Nanobody substitutions against a YbjN domain-containing protein

The target is a YbjN domain-containing protein from Streptosporangiaceae: MAMPSYDLDVLRAAFPAWSLFCSDAGVFYATRRGVHLRNADIDKGLRQTVSANDAETFVSLLRDQTRMAVRS

The starting nanobody, numbered sequentially along its chain: EVQLVESGGGVVQPGGSLRLSCAASGFTADLFVDYWYRQAAGIERELIAAIDDDGDIYYVDSVKGRFTISRDNSENTMYLQMNSLRAEDTGLYYCARFTLRRHRYGPDTVSMSWGQGTLVTVSS

The predicted pose of the binder on its target:
């Protein structure tokens, strides 16, 4: 799959709490900006980094992480 | 193509309230998220609230308890009720919609649409 830079810029605008990166192999990565997760956060299912091979899965992971953080 | 129009901005005293509206048109997507952003002079836009297509809501800490995001799907309109306004809430408020469309054959498409912004000024 090609690594379209416009999708990454759109995703950065949509998920500004995350630092986003796309690898040479076309894998999307997101790491939380400026947040240090506690062990309790990790036990709830919060992750410092998420990754996915396609935009829909990636967006779903980021939405799930946001829902978990807000509901805490 | 999604088009967004904000309204409801104005001048208000500290402690006052305003209700912003964001009317959306031209929408089709498999997944979407609606946002309110704000931008004070000299700084980057910052997210303040979001509501997704399932109705799940997020606020940043600085507005939590004071602002309420909502959406009326029958009117395709999103709202931001802003209470207990402070001087630091002054800025240009944008609504935005992230959309994702699935395609049977080919990569998904994503986009972010922005309104033109509505000015909120909190001053005594």
């Amino acid at each position: 799959m090609a690594m379209p830079s416009y999708d990454l810029d759109v995703l950065r605008a949509a998920f500004p709490a995350w630092s986003l990166f796309c690898s040479d192999a076309g894998v999307f990565y997101a790491t939380r900006r400026g947040v240090h997760l506690r062990n309790a956060d990790i036990d709830k299912g919060l992750r410092q980094t998420v990754s996915a091979n396609d935009a829909e899965t990636f967006v779903s992971l980021l939405r799930d992480q946001t829902r978990m953080a807000v509901r805490s | 193509e999604v088009q967004l129009v904000e309204s409801g901005g104005g001048v208000v005293q500290p402690g006052g309230s305003l209700r912003l509206s964001c009317a959306a048109s031209g929408f089709t997507a498999d997944l979407f998220v609606d946002y309110w952003y704000r931008q004070a002079a000299g700084i980057e836009r910052e997210l303040i609230a979001a509501i997704d297509d399932d109705g799940d809501i997020y606020y940043v800490d600085s507005v939590k308890g004071r602002f309420t995001i909502s959406r009326d799907n029958s009117e395709n309109t999103m709202y931001l009720q802003m209470n207990s306004l402070r001087a630091e809430d002054t800025g240009l408020y944008y609504c935005a919609r992230f959309t994702l469309r699935r395609h049977r054959y080919g990569p998904d498409t994503v986009s972010m649409s922005w309104g033109q912004g509505t000015l909120v000024t909190v001053s005594s």

All structures and outcomes here are model predictions, and none has been checked by experiment.

Q: The starting design is the first template, and it has no reliable pose, so the contacts of its CDR3 residue V110 are unknown. Is the predicted effect of V110Y on affinity enhancing, neutral or detrimental?

A: Detrimental, so the template stays. The candidate has no reliable pose either, and no contacts explain the decline.

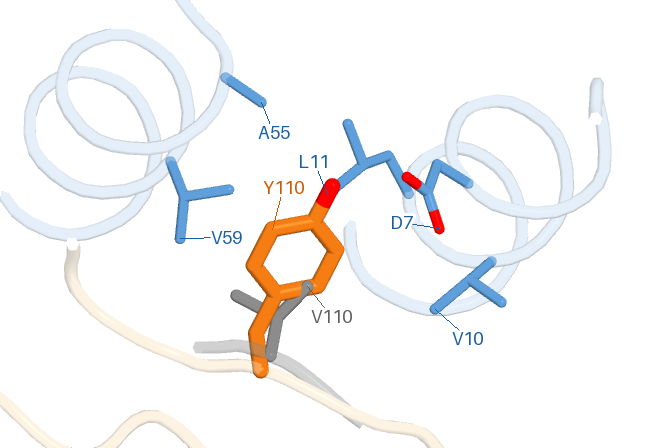
V110Y, with the old binder laid onto the new pose, showing the old side chain in gray, the new in orange and target D7, V10, L11, A55 and V59 in blue. Dashes in these pictures mark polar contacts in a single prediction; the text follows the consensus of the predictions, so the two can differ.

Q: Binder D54, in CDR2, has no assignable partners. After D54Q, is the binder predicted to attach better than before?

A: No, about as before, and D54 stays. Q54 only grazes target R63 and R67, probably too lightly to matter.

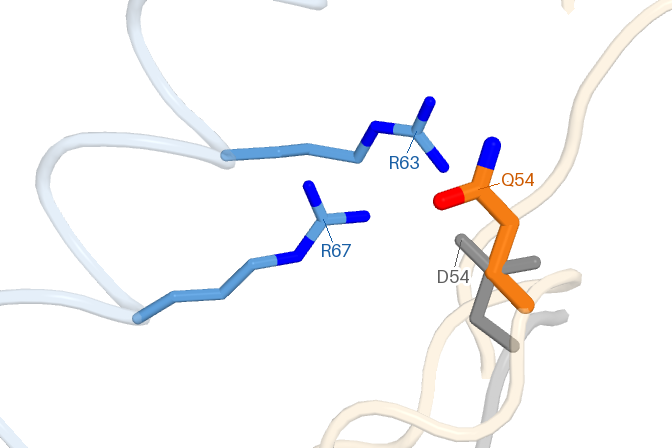
D54Q beside target R63 and R67.

Q: Binder L31 lies in CDR1, its contacts likewise uncertain. Does L31V cost anything in predicted binding?

A: No cost, but no gain, so L31 is retained. With the shorter hydrophobic side chain, the binder's placement remains unresolved.

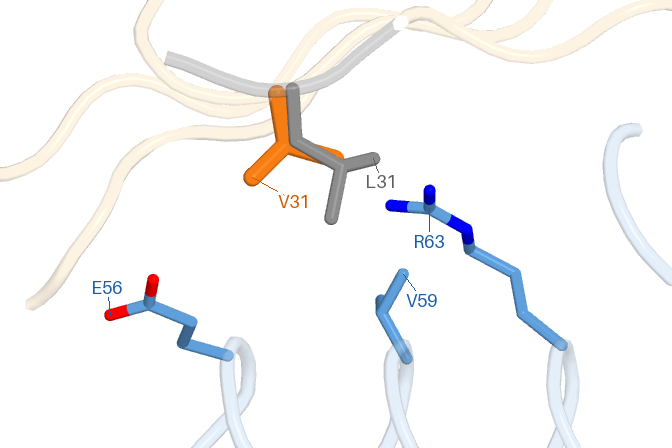
L31V with target E56, V59 and R63.

Q: Binder D53, in CDR2, also lacks defined contacts. Were the binder to carry D53Y, how would it fare relative to the template?

A: Likely worse, and the candidate is set aside. An aromatic ring replaces a negative charge, but without a dependable pose the cause of the drop stays open.

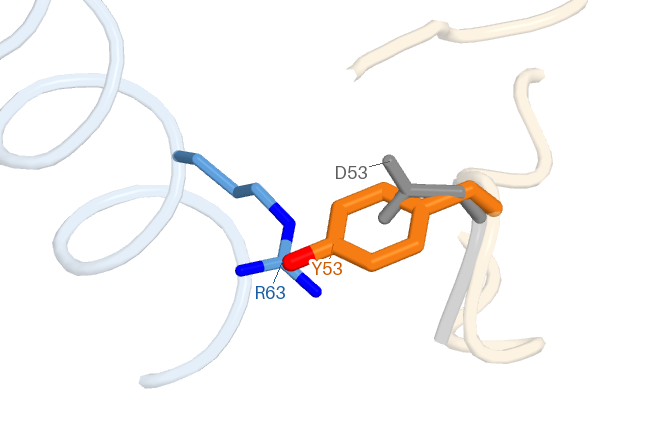
D53Y beside target R63.

Q: D54H puts an imidazole ring in place of a CDR2 carboxylate whose partners are undetermined. Is its predicted effect on affinity enhancing, neutral or detrimental?

A: Neutral, and the template is unchanged. No clear pose emerges. Like glutamine, histidine suggests that this template depends little on the charge of binder D54.

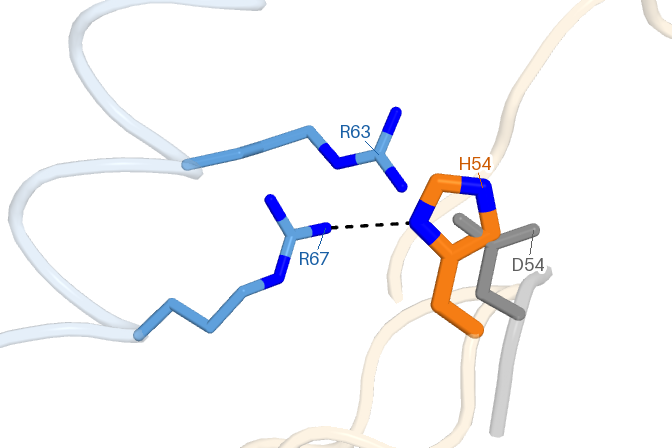
D54H with target R63 and R67.

Q: Binder L100, in CDR3, has no established contacts. After L100F, is the binder expected to attach better?

A: No, about as before, so leucine stays. F100 rests against target A55 and E56, where a larger hydrophobic group seems to fit without adding much.

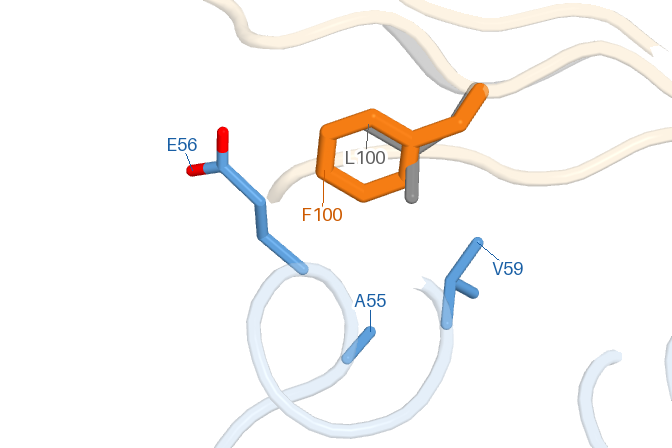
L100F near target A55, E56 and V59.

Q: Binder V33, in CDR1, cannot be placed on the target with confidence. Does V33I cost anything in predicted binding?

A: No, it gains predicted binding, and this candidate becomes the template. The pose is now well defined, with I33 against target F15 and R63. The extra carbon may fill space between the phenyl ring and the arginine's aliphatic stem, helping to seat the binder.

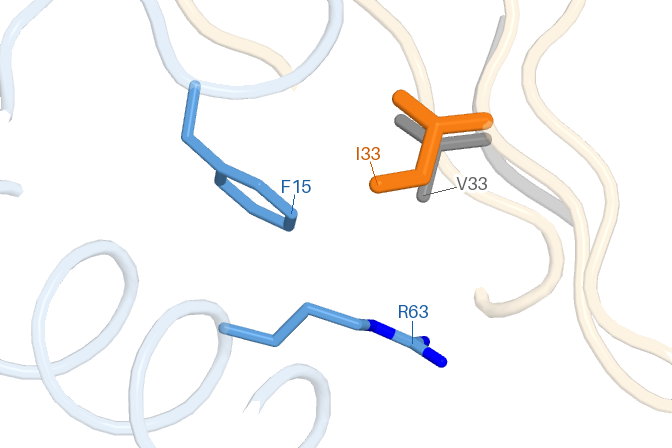
V33I with target F15 and R63.

Q: In this template, binder V110 lies against target D7, V10 and L11. Were the binder to carry V110N, how would it fare?

A: Likely far worse, so V110 stays. The defined pose is lost. Asparagine is close to valine in size, which suggests that its polar amide is a poor match for this largely hydrophobic helix face.

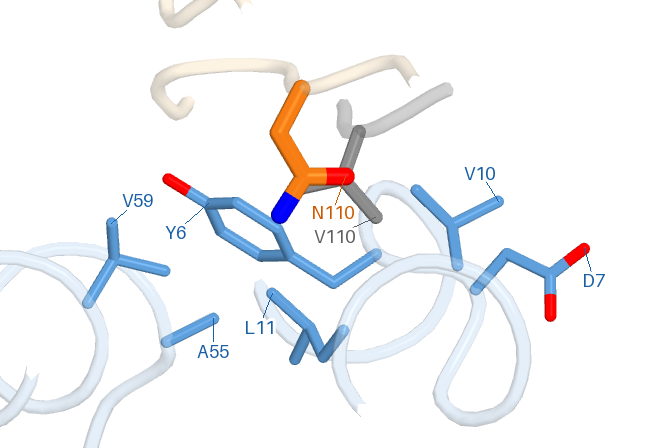
V110N among target Y6, D7, V10, L11, A55 and V59.

Q: Binder M112, in CDR3, covers target A13 and A14. Is the predicted effect of M112E on affinity enhancing, neutral or detrimental?

A: Strongly detrimental, and methionine is kept. The candidate has no settled placement. Alanine methyl groups offer a carboxylate nothing in return for the water it must shed, a plausible reason for the loss.

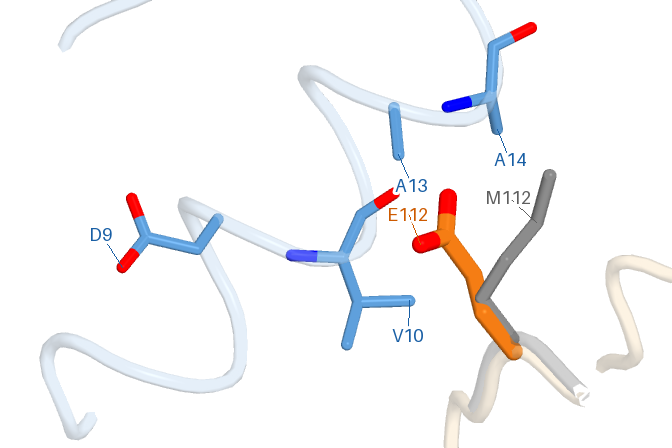
M112E, laid onto the template's pose, with target D9, V10, A13 and A14.

Q: Binder D52, in CDR2, sits against target R63 and forms salt bridges with R63 and R67. After D52T, is the binder predicted to attach better?

A: No, it is predicted to attach far less well, and D52 remains. The pose becomes uncertain. Neutral threonine cannot form salt bridges, so the charge pairing here appears to be an anchor.

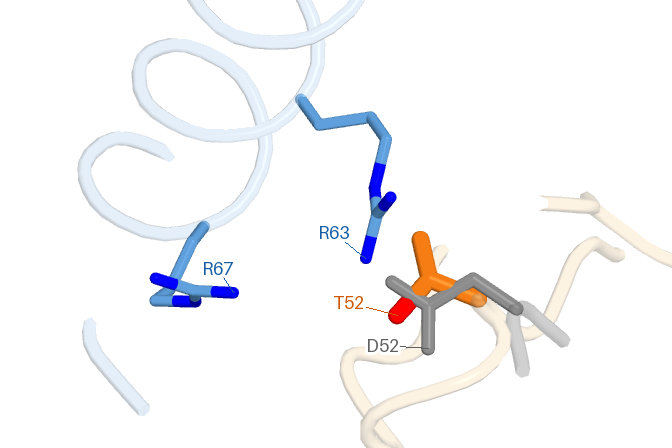
D52T beside target R63 and R67.

Q: Binder L100 now contacts target A55, E56 and V59. Does L100K cost anything in predicted binding?

A: Yes, a great deal, and the template stands. The binder no longer docks in a reliable way. Although lysine might pair with target E56, the earlier tolerance of phenylalanine suggests that hydrophobic cover matters more here.

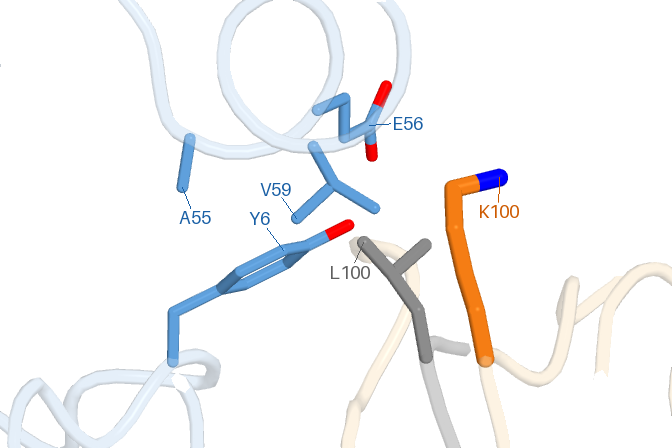
L100K with target Y6, A55, E56 and V59.

Q: Binder F98, in CDR3, nestles among target V10, L11, A14 and V59. How would a binder carrying F98D fare relative to the template?

A: Likely far worse, so F98 is retained. No trustworthy pose remains. Aspartate probably both leaves the ring's space unfilled and brings a charge into a nonpolar patch.

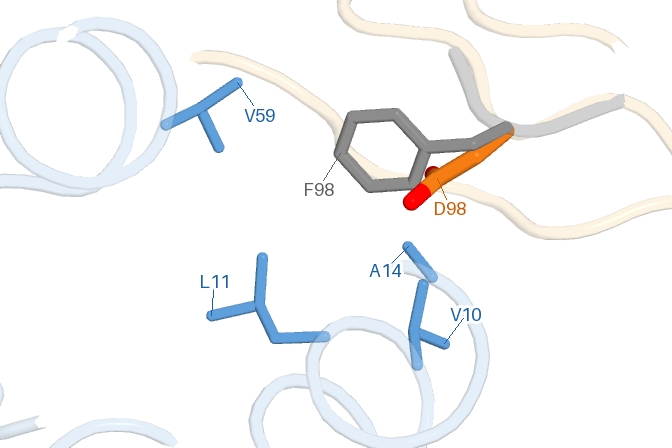
F98D, laid onto the template's pose, with target V10, L11, A14 and V59.

Q: Binder D56, in CDR2, leans on target R67 and forms salt bridges with R67 and R71. Is the predicted effect of D56F on affinity enhancing, neutral or detrimental?

A: Strongly enhancing, and the template becomes V33I/D56F. F56 lies against target R67 and V70, while this position's salt bridges disappear and binder M112 loses touch with target A14. Exposed salt bridges often contribute little because water competes for the charges, so a ring covering arginine and valine may be worth more.

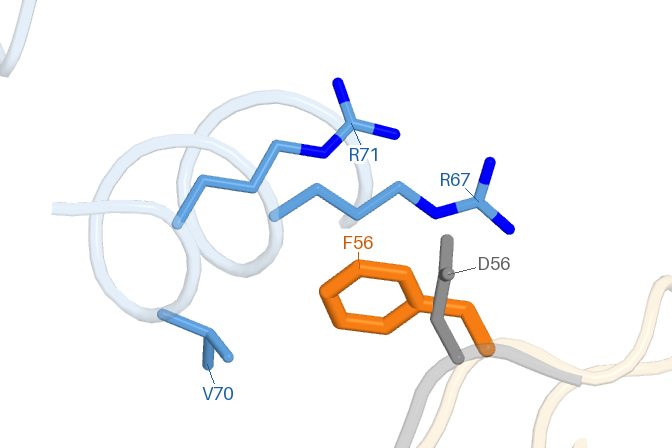
D56F with target R67, V70 and R71.

Q: Binder D108, in CDR3, hydrogen-bonds to the backbone of target E56 and sits near the carboxylates of target D54 and E56. After D108V, is the binder expected to attach better?

A: Yes, it is predicted to attach better, and D108V joins the template. V108 rests on target E56 without the hydrogen bond. Relief of repulsion between negative charges probably outweighs that loss.

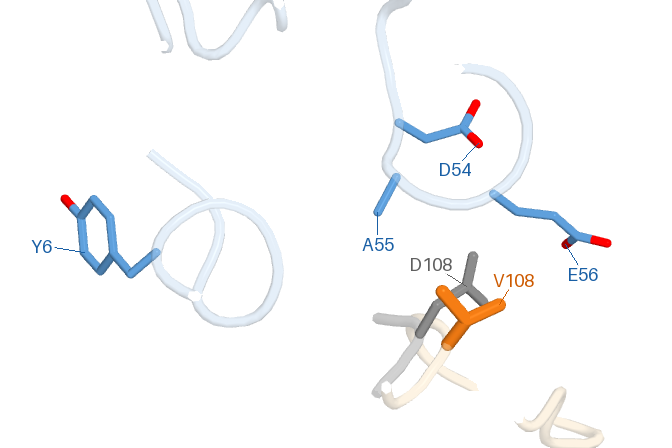
D108V near target Y6, D54, A55 and E56.

Q: Binder V110 touches target D7 and V10 in the current template. Does V110R cost anything in predicted binding?

A: Yes, predicted binding falls, and valine stays. R110 forms a salt bridge with target D7 and lies along D7, L11 and A55, but no longer meets V10. Since tyrosine and asparagine also fare worse, the site seems to prefer a side chain that is both compact and nonpolar.

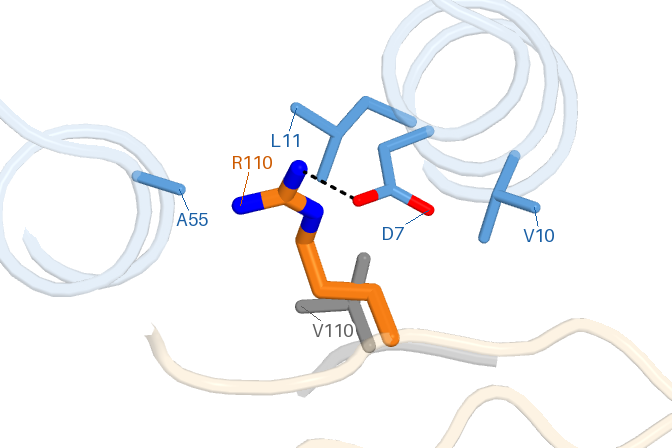
V110R with target D7, V10, L11 and A55.

Q: Binder R102, in CDR3, lies against target E56 and forms a salt bridge with it. Were the binder to carry R102K, how would it fare?

A: Likely on par with the template, which keeps R102. K102 preserves both the packing and the salt bridge, though binder V108 loses its contact with target E56. Either positive side chain appears to serve.

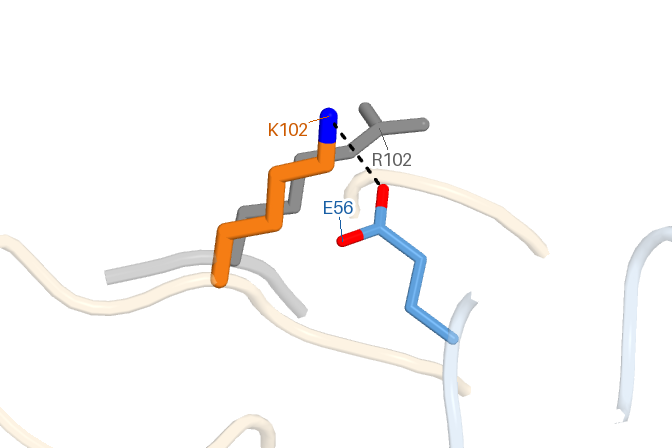
R102K beside target E56.

Q: Binder V108 rests on target E56. Is the predicted effect of V108S on affinity enhancing, neutral or detrimental?

A: Neutral, and V108 is kept. S108 hardly reaches target E56 yet does about as well, which suggests that the gain from D108V comes mainly from removing the negative charge.

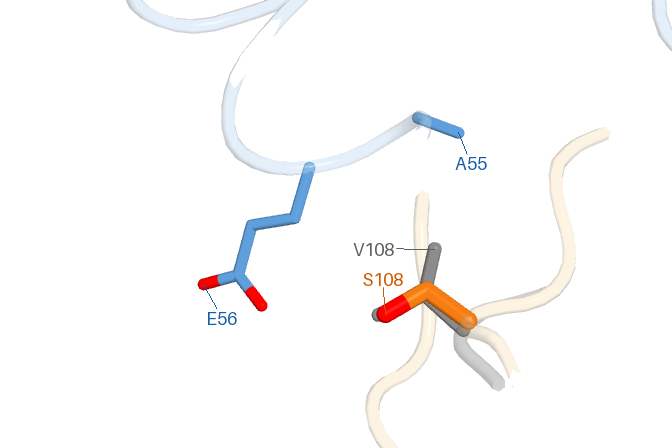
V108S with target A55 and E56.

The best design overall has this sequence: EVQLVESGGGVVQPGGSLRLSCAASGFTADLFIDYWYRQAAGIERELIAAIDDDGFIYYVDSVKGRFTISRDNSENTMYLQMNSLRAEDTGLYYCARFTLRRHRYGPVTVSMSWGQGTLVTVSS

It carries V33I/D56F/D108V, is predicted to bind far better than the start, and has a confidently modelled interface.

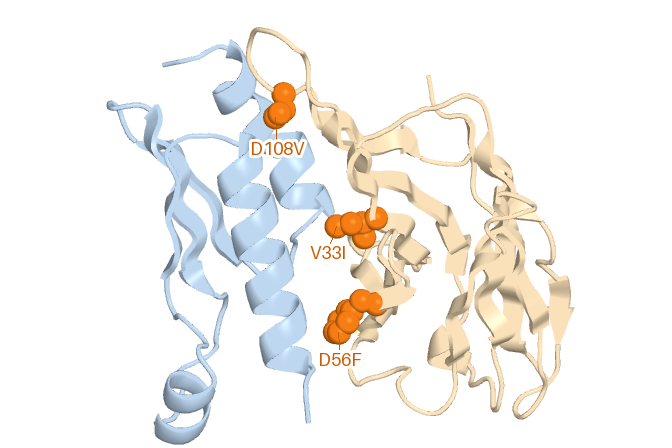
The final complex, with the target in pale blue, the binder in pale orange and the side chains of V33I/D56F/D108V as orange spheres.

Against this target, the predictions favor hydrophobic CDR3 side chains on the helix faces. Binder F98 covers target V10, L11, A14 and V59, L100 meets E56 and V59, a compact V110 meets D7 and V10, and M112 rests on A13. In CDR1, isoleucine is preferred to valine at position 33, against target F15 and R63, and binder L31 lies on V59 and R63. Binder Y35 and Y37 hydrogen-bond to the backbone of target A14 and A13 respectively, while binder L47 touches target P16 and binder Y58 touches target V70, though no candidate tests these positions.

The favored charge depends on the spot. Target R63 and R67 pair with binder D52, D53 and D54, with the strongest evidence for D52; D54 appears replaceable, at least in the starting design. Next door, binder position 56 does better with an aromatic ring over target R67 and V70. Near target E56, either arginine or lysine suits binder position 102, and an uncharged residue suits 108.

The predictions argue against an acid at binder position 98, 108 or 112, lysine at 100, a polar or bulky residue at 110, and giving up the aspartate at 52 or, less certainly, 53.